The target is the tctex-type dynein light chain of Anaeramoeba flamelloides.

Target sequence, whose residues take no prefix: MSEERFPFMDKVEEIKEIIKECSNEILQKKKYQHAMVNRWTTVIIDKILAELNQKKYKFKYVVTSMIIQKGNTGMHSSTSCYWDNSLDGNCSYRWENENMYCITSVYGLAY

Starting antibody Fv, with its heavy (H:) and light (L:) chains each numbered sequentially: VH: EVKLEESGGGLVQPGGSMKLSCAASGFAIGLFITDWVRQSPEKGLEWVAEILLNGGAIAIHYAESVKGRFTVSRDDSKSSVYLQMNSLRAEDTGIYYCSGLANRYWGQGTLVTVSA VL: QVVLTQSPGIMSASPGEKVTITCSASSSVGFIYWFQQKPGTSPKLWIYSTSKLASGVPARFRGSGSGTSYSLTISRMEAEDAATYYCQQLMTEPKTFGGGTKLEIK

In silico complex, binder last:
Amino acid sequence: MSEERFPFMDKVEEIKEIIKECSNEILQKKKYQHAMVNRWTTVIIDKILAELNQKKYKFKYVVTSMIIQKGNTGMHSSTSCYWDNSLDGNCSYRWENENMYCITSVYGLAY
Amino acid sequence: EVKLEESGGGLVQPGGSMKLSCAASGFAIGLFITDWVRQSPEKGLEWVAEILLNGGAIAIHYAESVKGRFTVSRDDSKSSVYLQMNSLRAEDTGIYYCSGLANRYWGQGTLVTVSA
Amino acid sequence: QVVLTQSPGIMSASPGEKVTITCSASSSVGFIYWFQQKPGTSPKLWIYSTSKLASGVPARFRGSGSGTSYSLTISRMEAEDAATYYCQQLMTEPKTFGGGTKLEIK
Repeated sequence: MSEERFPFMDKVEEIKEIIKECSNEILQKKKYQHAMVNRWTTVIIDKILAELNQKKYKFKYVVTSMIIQKGNTGMHSSTSCYWDNSLDGNCSYRWENENMYCITSVYGLAY
Repeated sequence: EVKLEESGGGLVQPGGSMKLSCAASGFAIGLFITDWVRQSPEKGLEWVAEILLNGGAIAIHYAESVKGRFTVSRDDSKSSVYLQMNSLRAEDTGIYYCSGLANRYWGQGTLVTVSA
Repeated sequence: QVVLTQSPGIMSASPGEKVTITCSASSSVGFIYWFQQKPGTSPKLWIYSTSKLASGVPARFRGSGSGTSYSLTISRMEAEDAATYYCQQLMTEPKTFGGGTKLEIK
């Protein structure tokens, strides 16, 4: 049983794989459908949180997920966090298929 | 730990109504999808309905076999999800489970028997 | 909707035997979940994302497959593995379950 705190950044590669796999499970071979993307992002987030809960790491999590239909549009998003830089962190993964992007971020705050 | 507990099942006549409850502890209901799944010897496991919350918006989806007869609702102050079942038929008989966190957690189930 | 056909419907195995249960989908589903259920209890998530074991599941269990063909394998049957196993797809709405495979110990 691990009771030690560790930096979130130690788990970034593992968490990116979780994001990638959950995104693939829900979105592969699908096209953007405005009526469905709310459900898809919610399911992706729920699956990611379920995997992280199974790990029993000592973080509070925030997970965001955004689906963007591919096209000729620009988008910019920025994030700032006021937290403990030695332990807290985040990672993001840009999943895509032929028709859309899915950008998912996981933030972990140690406790 | 995450725990789900169903209640409200029992015996009811065809055409009757019944309300099932699913109480959650260990997490807030509003942070994930909650499913109702039923089980009978004839049909096995059958998804019935889901309720999800994303960004303050609630979405609910139903299986075609229950659409128009069943209604899902939630009460965040009680960390509970409900399944209101109306116009019950013999084929609605079964054990009803609530399930959450990507079907990681299931309640113990509550038996609904629809019989004359 | 996607129909999942499990085979066999029922089987017996002696302790130590290798067991294979199959799940065939009417169209490609990308991944499968497996649930274990013992009499009088609720289903338990057993294998997720085709091949990942849920917490507490013995290493003798293995999931595999792709497309329309998936399997759950037990390398060495134990008495405690006697249960009904269900596959589930949630790729295509609505999510659906297989009819189950009842595994008995000899």

Every structure and effect described here comes from a computational prediction, and no binding was measured.

What happens if the starting design takes H:L52→I in CDR-H2 and H:L101→I in CDR-H3? Predicted affinity falls sharply. H:L52 originally lies against R39 and T42, and H:L101 against A50, but the variant cannot be placed reliably on the target. Isoleucine branches closer to the backbone than leucine, so shape may matter at one or both sites.

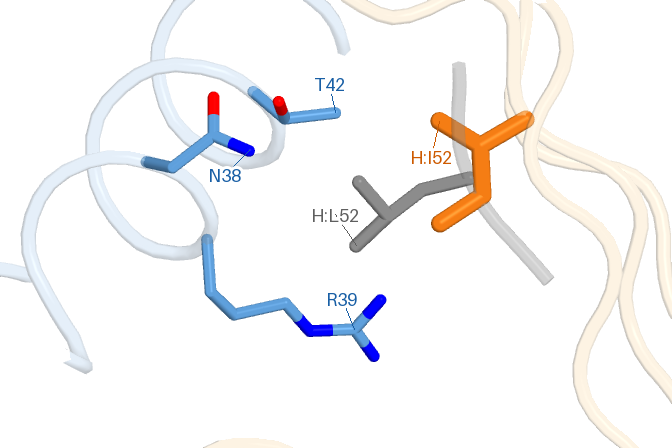
H:L52→I near N38, R39 and T42, with the old side chain gray, the new one orange and the target's residues blue. In every panel, a dashed line is a polar contact in that particular model; some don't hold up in repeat predictions, and the text doesn't count them.

How do H:A59→Q, L:F31→R and L:S49→L fare together? Predicted binding is greatly reduced. At the start, H:A59 grazes N38, L:F31 in CDR-L1 rests on E25, and L:S49 in CDR-L2 hydrogen-bonds to that glutamate. Leucine cannot supply such a bond, but with the variant's placement uncertain, the cause stays open.

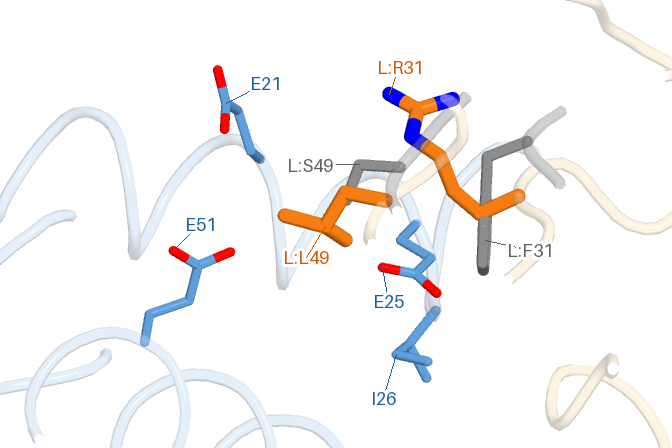
L:F31→R and L:S49→L with E21, E25, I26 and E51.

Does anything change with the CDR-L3 mutations L:L90→I and L:E93→D? Yes, predicted affinity falls. L:L90 only brushes I26, whereas L:E93 forms salt bridges with K30 and R39, hydrogen-bonds to W40 and touches M36. No dependable complex emerges for the variant. Aspartate keeps the charge but may be too short to reach these partners.

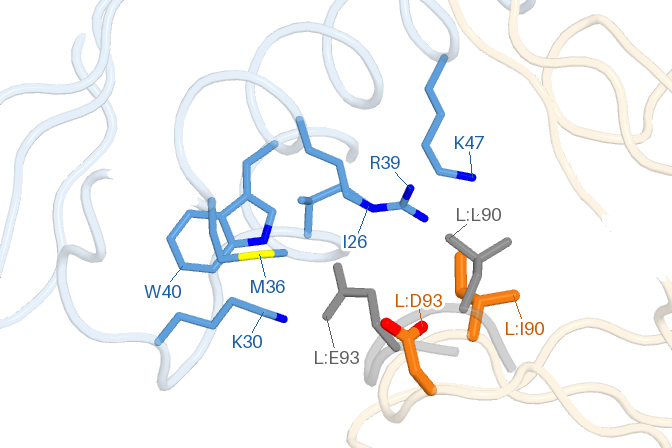
L:E93→D and L:L90→I with I26, K30, M36, R39, W40 and K47.

What about H:N54→P in CDR-H2 with L:G30→N in CDR-L1? Predicted binding is improved, and this variant becomes the running best. Proline gives up hydrogen bonds to N38 and T42 and settles against N38. Where glycine hardly reached Q28, L:N30 hydrogen-bonds to the backbone of E25 and Q28, at the junction of a helix and a loop. These new bonds, or a stiffer CDR-H2, may outweigh the losses, which include the bond from L:E93 to W40.

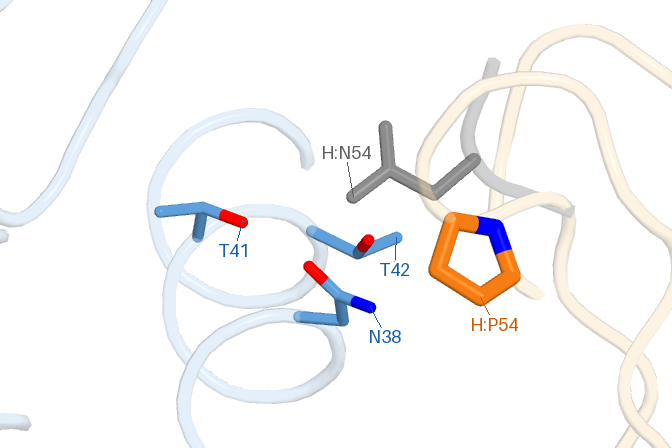
H:N54→P beside N38, T41 and T42.

Suppose the running best takes H:Y105→W in CDR-H3 and L:N30→L: what follows? Predicted affinity falls. Tryptophan loses the tyrosine's hydrogen bond to N53 and makes only slight contact. Leucine leans on Q28, but its nonpolar side chain cannot bond to the target's backbone, a plausible cost.

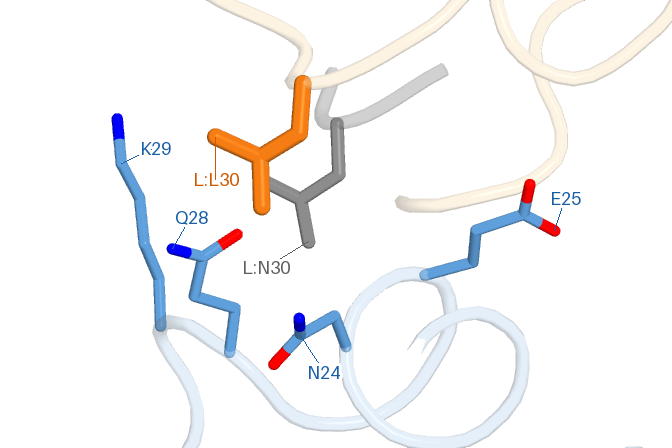
L:N30→L beside N24, E25, Q28 and K29.

What comes of L:N30→T with L:M91→Y in CDR-L3? Predicted affinity rises, making this the running best. Threonine keeps a hydrogen bond to the E25 backbone and touches E25 and Q28. Tyrosine retains methionine's contact and main-chain bond with K30, while adding contact with I26 and Q28 and a bond to the Q28 backbone. L:E93 also regains W40. A ring tipped with a hydroxyl seems to suit this partly greasy, partly polar site, though the mutations are not tested separately.

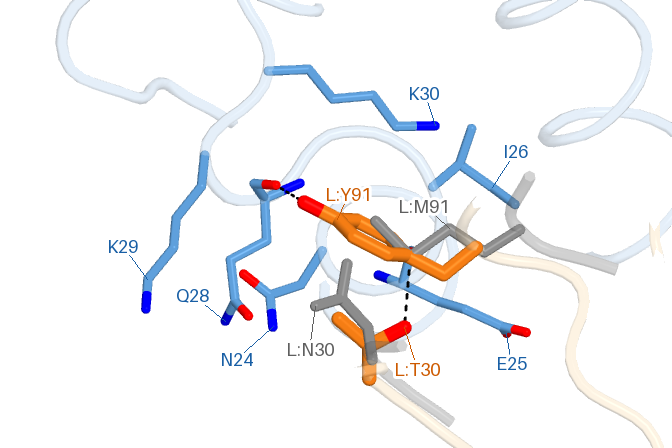
L:M91→Y and L:N30→T with N24, E25, I26, Q28, K29 and K30.

Where do H:F32→L, H:Y105→F and L:F31→V lead? Predicted binding is improved, and all three enter the running best. In CDR-H1, phenylalanine scarcely met D46, whereas H:L32 nestles against hydrophobic I45. H:F105 loses the hydrogen bond to N53, and L:V31 keeps E25 but lets go of E21. The I45 contact is the most evident gain, although it cannot be credited alone.

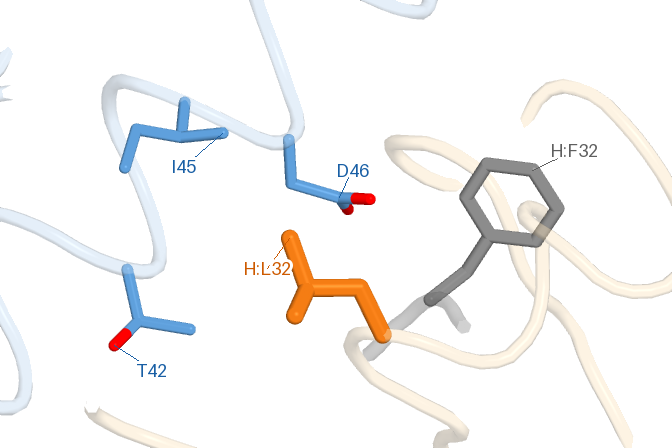
H:F32→L beside T42, I45 and D46.

How does the design respond to L:Y33→W in CDR-L1 and L:S55→Y in CDR-L2? Predicted binding is reduced. The hydroxyl of L:Y33 can both donate and accept hydrogen bonds, and it links to E25 and K47, which tryptophan merely skims. L:Y55 touches Q54 as serine did, so the lost bonds are the likelier explanation.

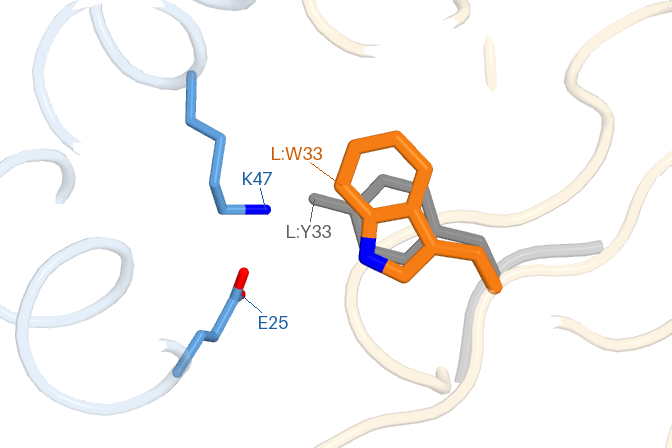
L:Y33→W with E25 and K47.

What is the effect of H:F27→I, H:L52→D and H:L101→V? Predicted affinity drops steeply. In the running best, H:F27 is marginal to N53, H:L52 covers R39 and T42, and H:L101 sits against L49, A50 and N53 on the same helix. The variant has no trustworthy position. Valine may fall short of its patch, and aspartate, despite the nearby arginine, may be costly to bury.

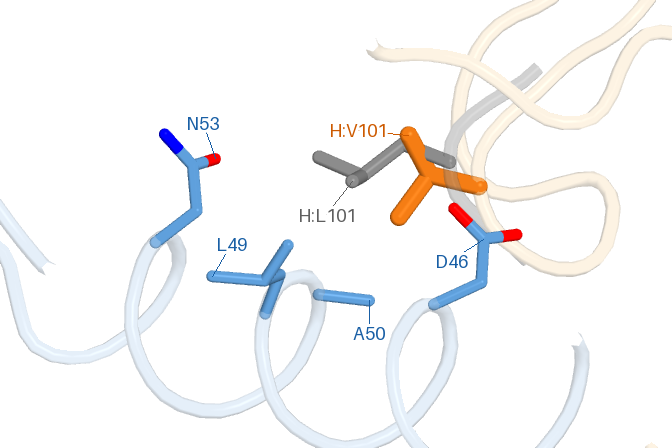
H:L101→V, with the variant laid onto the earlier design's pose, near D46, L49, A50 and N53.

And if the mutations are H:L32→Y, L:Y91→W and L:E93→G? Predicted binding is strongly reduced. H:Y32 meets L49 instead of I45. L:W91 finds E25, I26 and V43 but abandons the bonds to Q28 and K30, and L:G93 holds nothing steadily. Releasing that loop along with R39 and W40 probably costs more than the new contacts return.

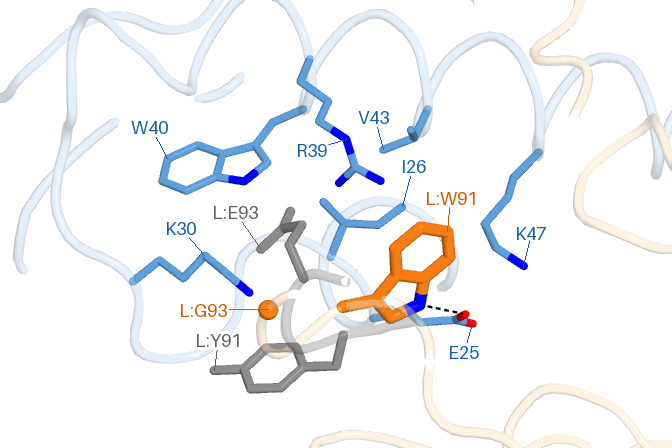
L:Y91→W and L:E93→G with E25, I26, K30, R39, W40, V43 and K47.

What do H:R104→H in CDR-H3 and L:Y91→I do? Predicted affinity falls a long way. Histidine preserves the arginine's contact with A50 and hydrogen bond to Q54. Isoleucine, however, only grazes E25, I26 and K30, and the bonds to the loop vanish. Although other contacts shift too, this suggests that L:91 needs more than hydrophobicity.

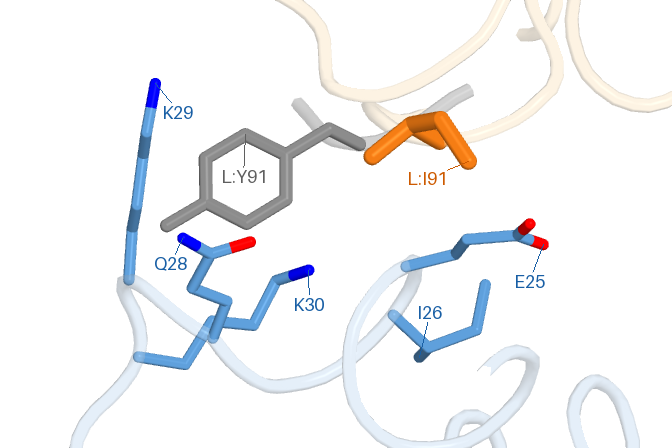
L:Y91→I beside E25, I26, Q28, K29 and K30.

How does H:L52→Y fare alongside the framework mutation L:Y48→K? Predicted binding is essentially unchanged, and the running best stays. H:Y52 covers R39 and T42 as leucine did. L:K48 keeps a hydrogen bond to Q54 and trades ring contacts for a salt bridge with E51, while L:E93 loses its bridge to K30. The gains and losses may simply cancel.

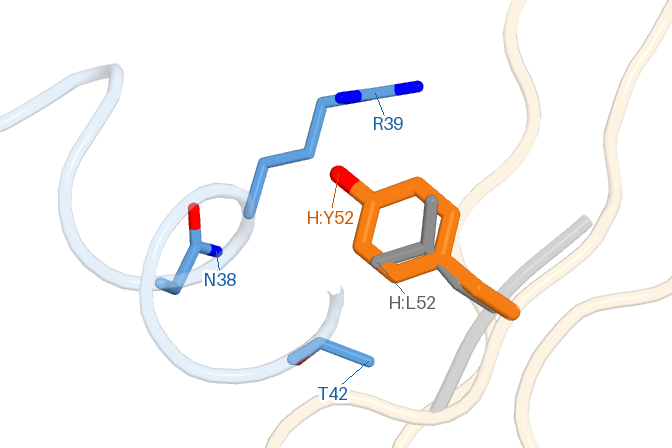
H:L52→Y beside N38, R39 and T42.

What results from H:L101→D, L:Y91→D and L:E93→W? There is a large fall in predicted affinity. The model cannot settle on a complex, so the new contacts are unknown. Charges replace the side chains that lay against hydrophobic L49 and I26, and an uncharged ring replaces the partner of K30 and R39. Any of these could be a mismatch.

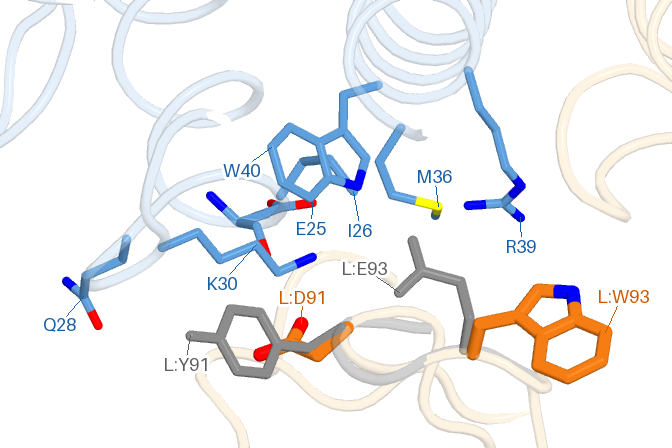
L:Y91→D and L:E93→W, with the variant laid onto the earlier design's pose, near E25, I26, Q28, K30, M36, R39 and W40.

What does the model make of L:T30→H with L:Y48→E? Predicted binding is reduced. Histidine hydrogen-bonds to Q28 but loses threonine's hold on the E25 backbone. L:E48 gives up the tyrosine's contacts with Q54 and puts a negative charge near E51. Repulsion is a reasonable suspect, since the variant with lysine there held level.

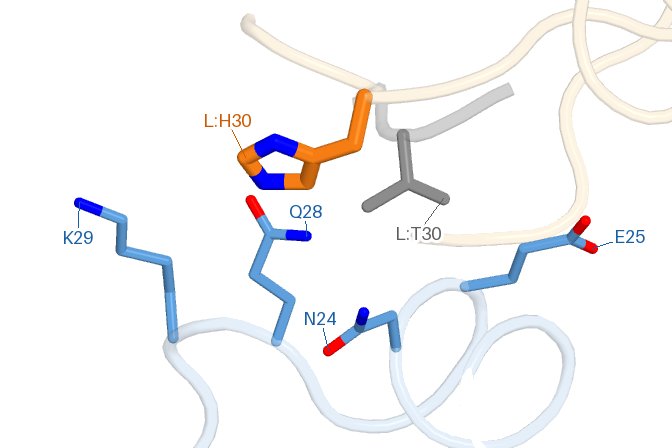
L:T30→H beside N24, E25, Q28 and K29.

What happens with H:P54→L and L:E93→Q? Predicted affinity falls markedly. Leucine touches N38 just as proline did. Glutamine is about the size of glutamate but neutral, and the network with K30, M36, R39 and W40 dwindles to a faint touch on R39. That points to the charge, though losing proline's rigidity may contribute.

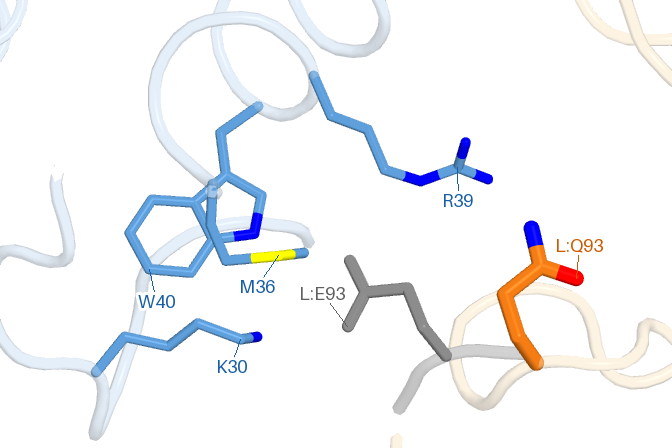
L:E93→Q with K30, M36, R39 and W40.

How do H:P54→E and L:T30→L turn out? Predicted binding is much reduced. H:E54 contacts T42 instead of N38, and L:L30 keeps touching E25 and Q28 without the backbone hydrogen bond. Elsewhere, L:E93 loses K30 and M36, and L:Y48 its bond to Q54. Both trials with L:L30 lose ground, consistent with a need for hydrogen bonding there.

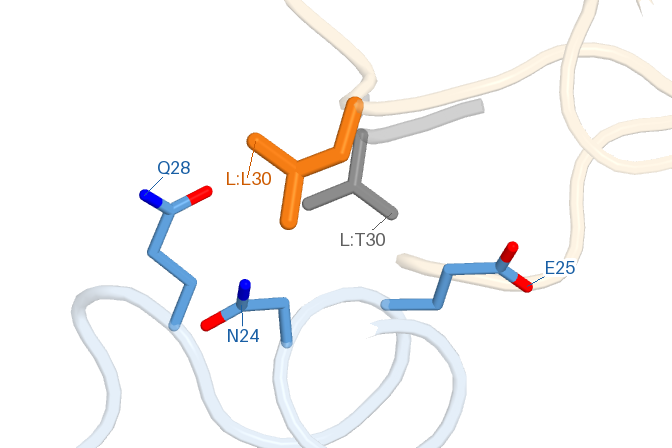
L:T30→L beside N24, E25 and Q28.

What follows from H:E50→R in CDR-H2, L:K52→S in CDR-L2 and L:E93→Q? Predicted affinity plunges. Each original residue forms salt bridges: H:E50 with R39, L:K52 with E21 and E51, and L:E93 with K30 and R39. The variant's placement is unreliable, but removing these pairings and setting an arginine near R39 would be expected to hurt.

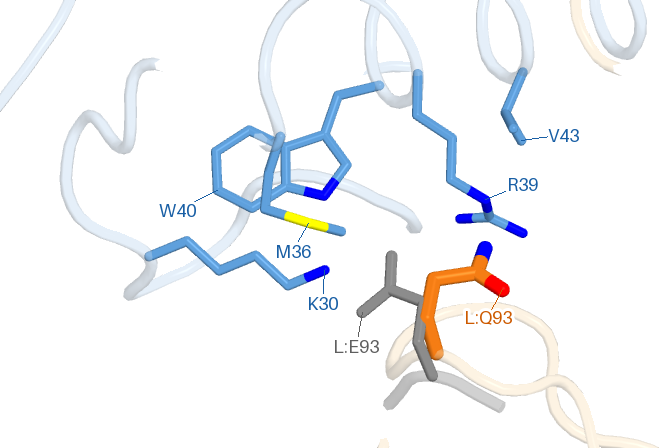
L:E93→Q, with the variant laid onto the earlier design's pose, near K30, M36, R39, W40 and V43.

The best design overall comes from the seventh trial and carries H:F32→L, H:N54→P, H:Y105→F, L:G30→T, L:F31→V and L:M91→Y. Its interface is modelled with confidence, and its predicted binding is greatly improved over the start.

Its sequence is: VH: EVKLEESGGGLVQPGGSMKLSCAASGFAIGLLITDWVRQSPEKGLEWVAEILLPGGAIAIHYAESVKGRFTVSRDDSKSSVYLQMNSLRAEDTGIYYCSGLANRFWGQGTLVTVSA VL: QVVLTQSPGIMSASPGEKVTITCSASSSVTVIYWFQQKPGTSPKLWIYSTSKLASGVPARFRGSGSGTSYSLTISRMEAEDAATYYCQQLYTEPKTFGGGTKLEIK

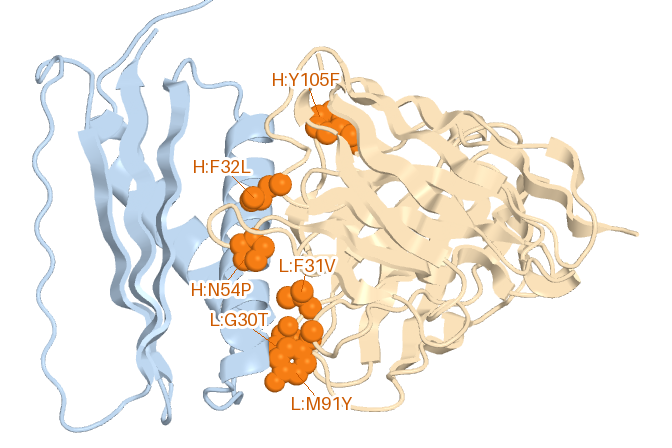
The whole final complex, target pale blue and binder pale orange, with side chains that differ from the start as orange spheres.

So what does this target want from a binder? Because the mutations come in groups, the lesson at any one position is an inference. The predictions favor matched charges: glutamates at L:93 and H:50 facing the basic patch of K30 and R39, and lysine at L:52 facing E21 and E51. Around E25 and the following loop, they favor a compact hydrogen-bonding residue at L:30, best seen with threonine, and tyrosines at L:33 and L:91. Along the helix from N38 to Q54, they favor nonpolar contact from proline at H:54, isoleucine at H:33 and leucines at H:32, H:52 and H:101, with the H:A102 backbone bonded to D46. Tyrosine at H:52 and lysine at L:48 appear tolerable together.

The predictions argue against shortening or neutralizing L:E93, placing like charges near E51 or R39, putting leucine at L:30, and replacing the tyrosines at L:33 and L:91, even with a larger ring. They also give no support to acidic side chains or early branching at H:52 and H:101.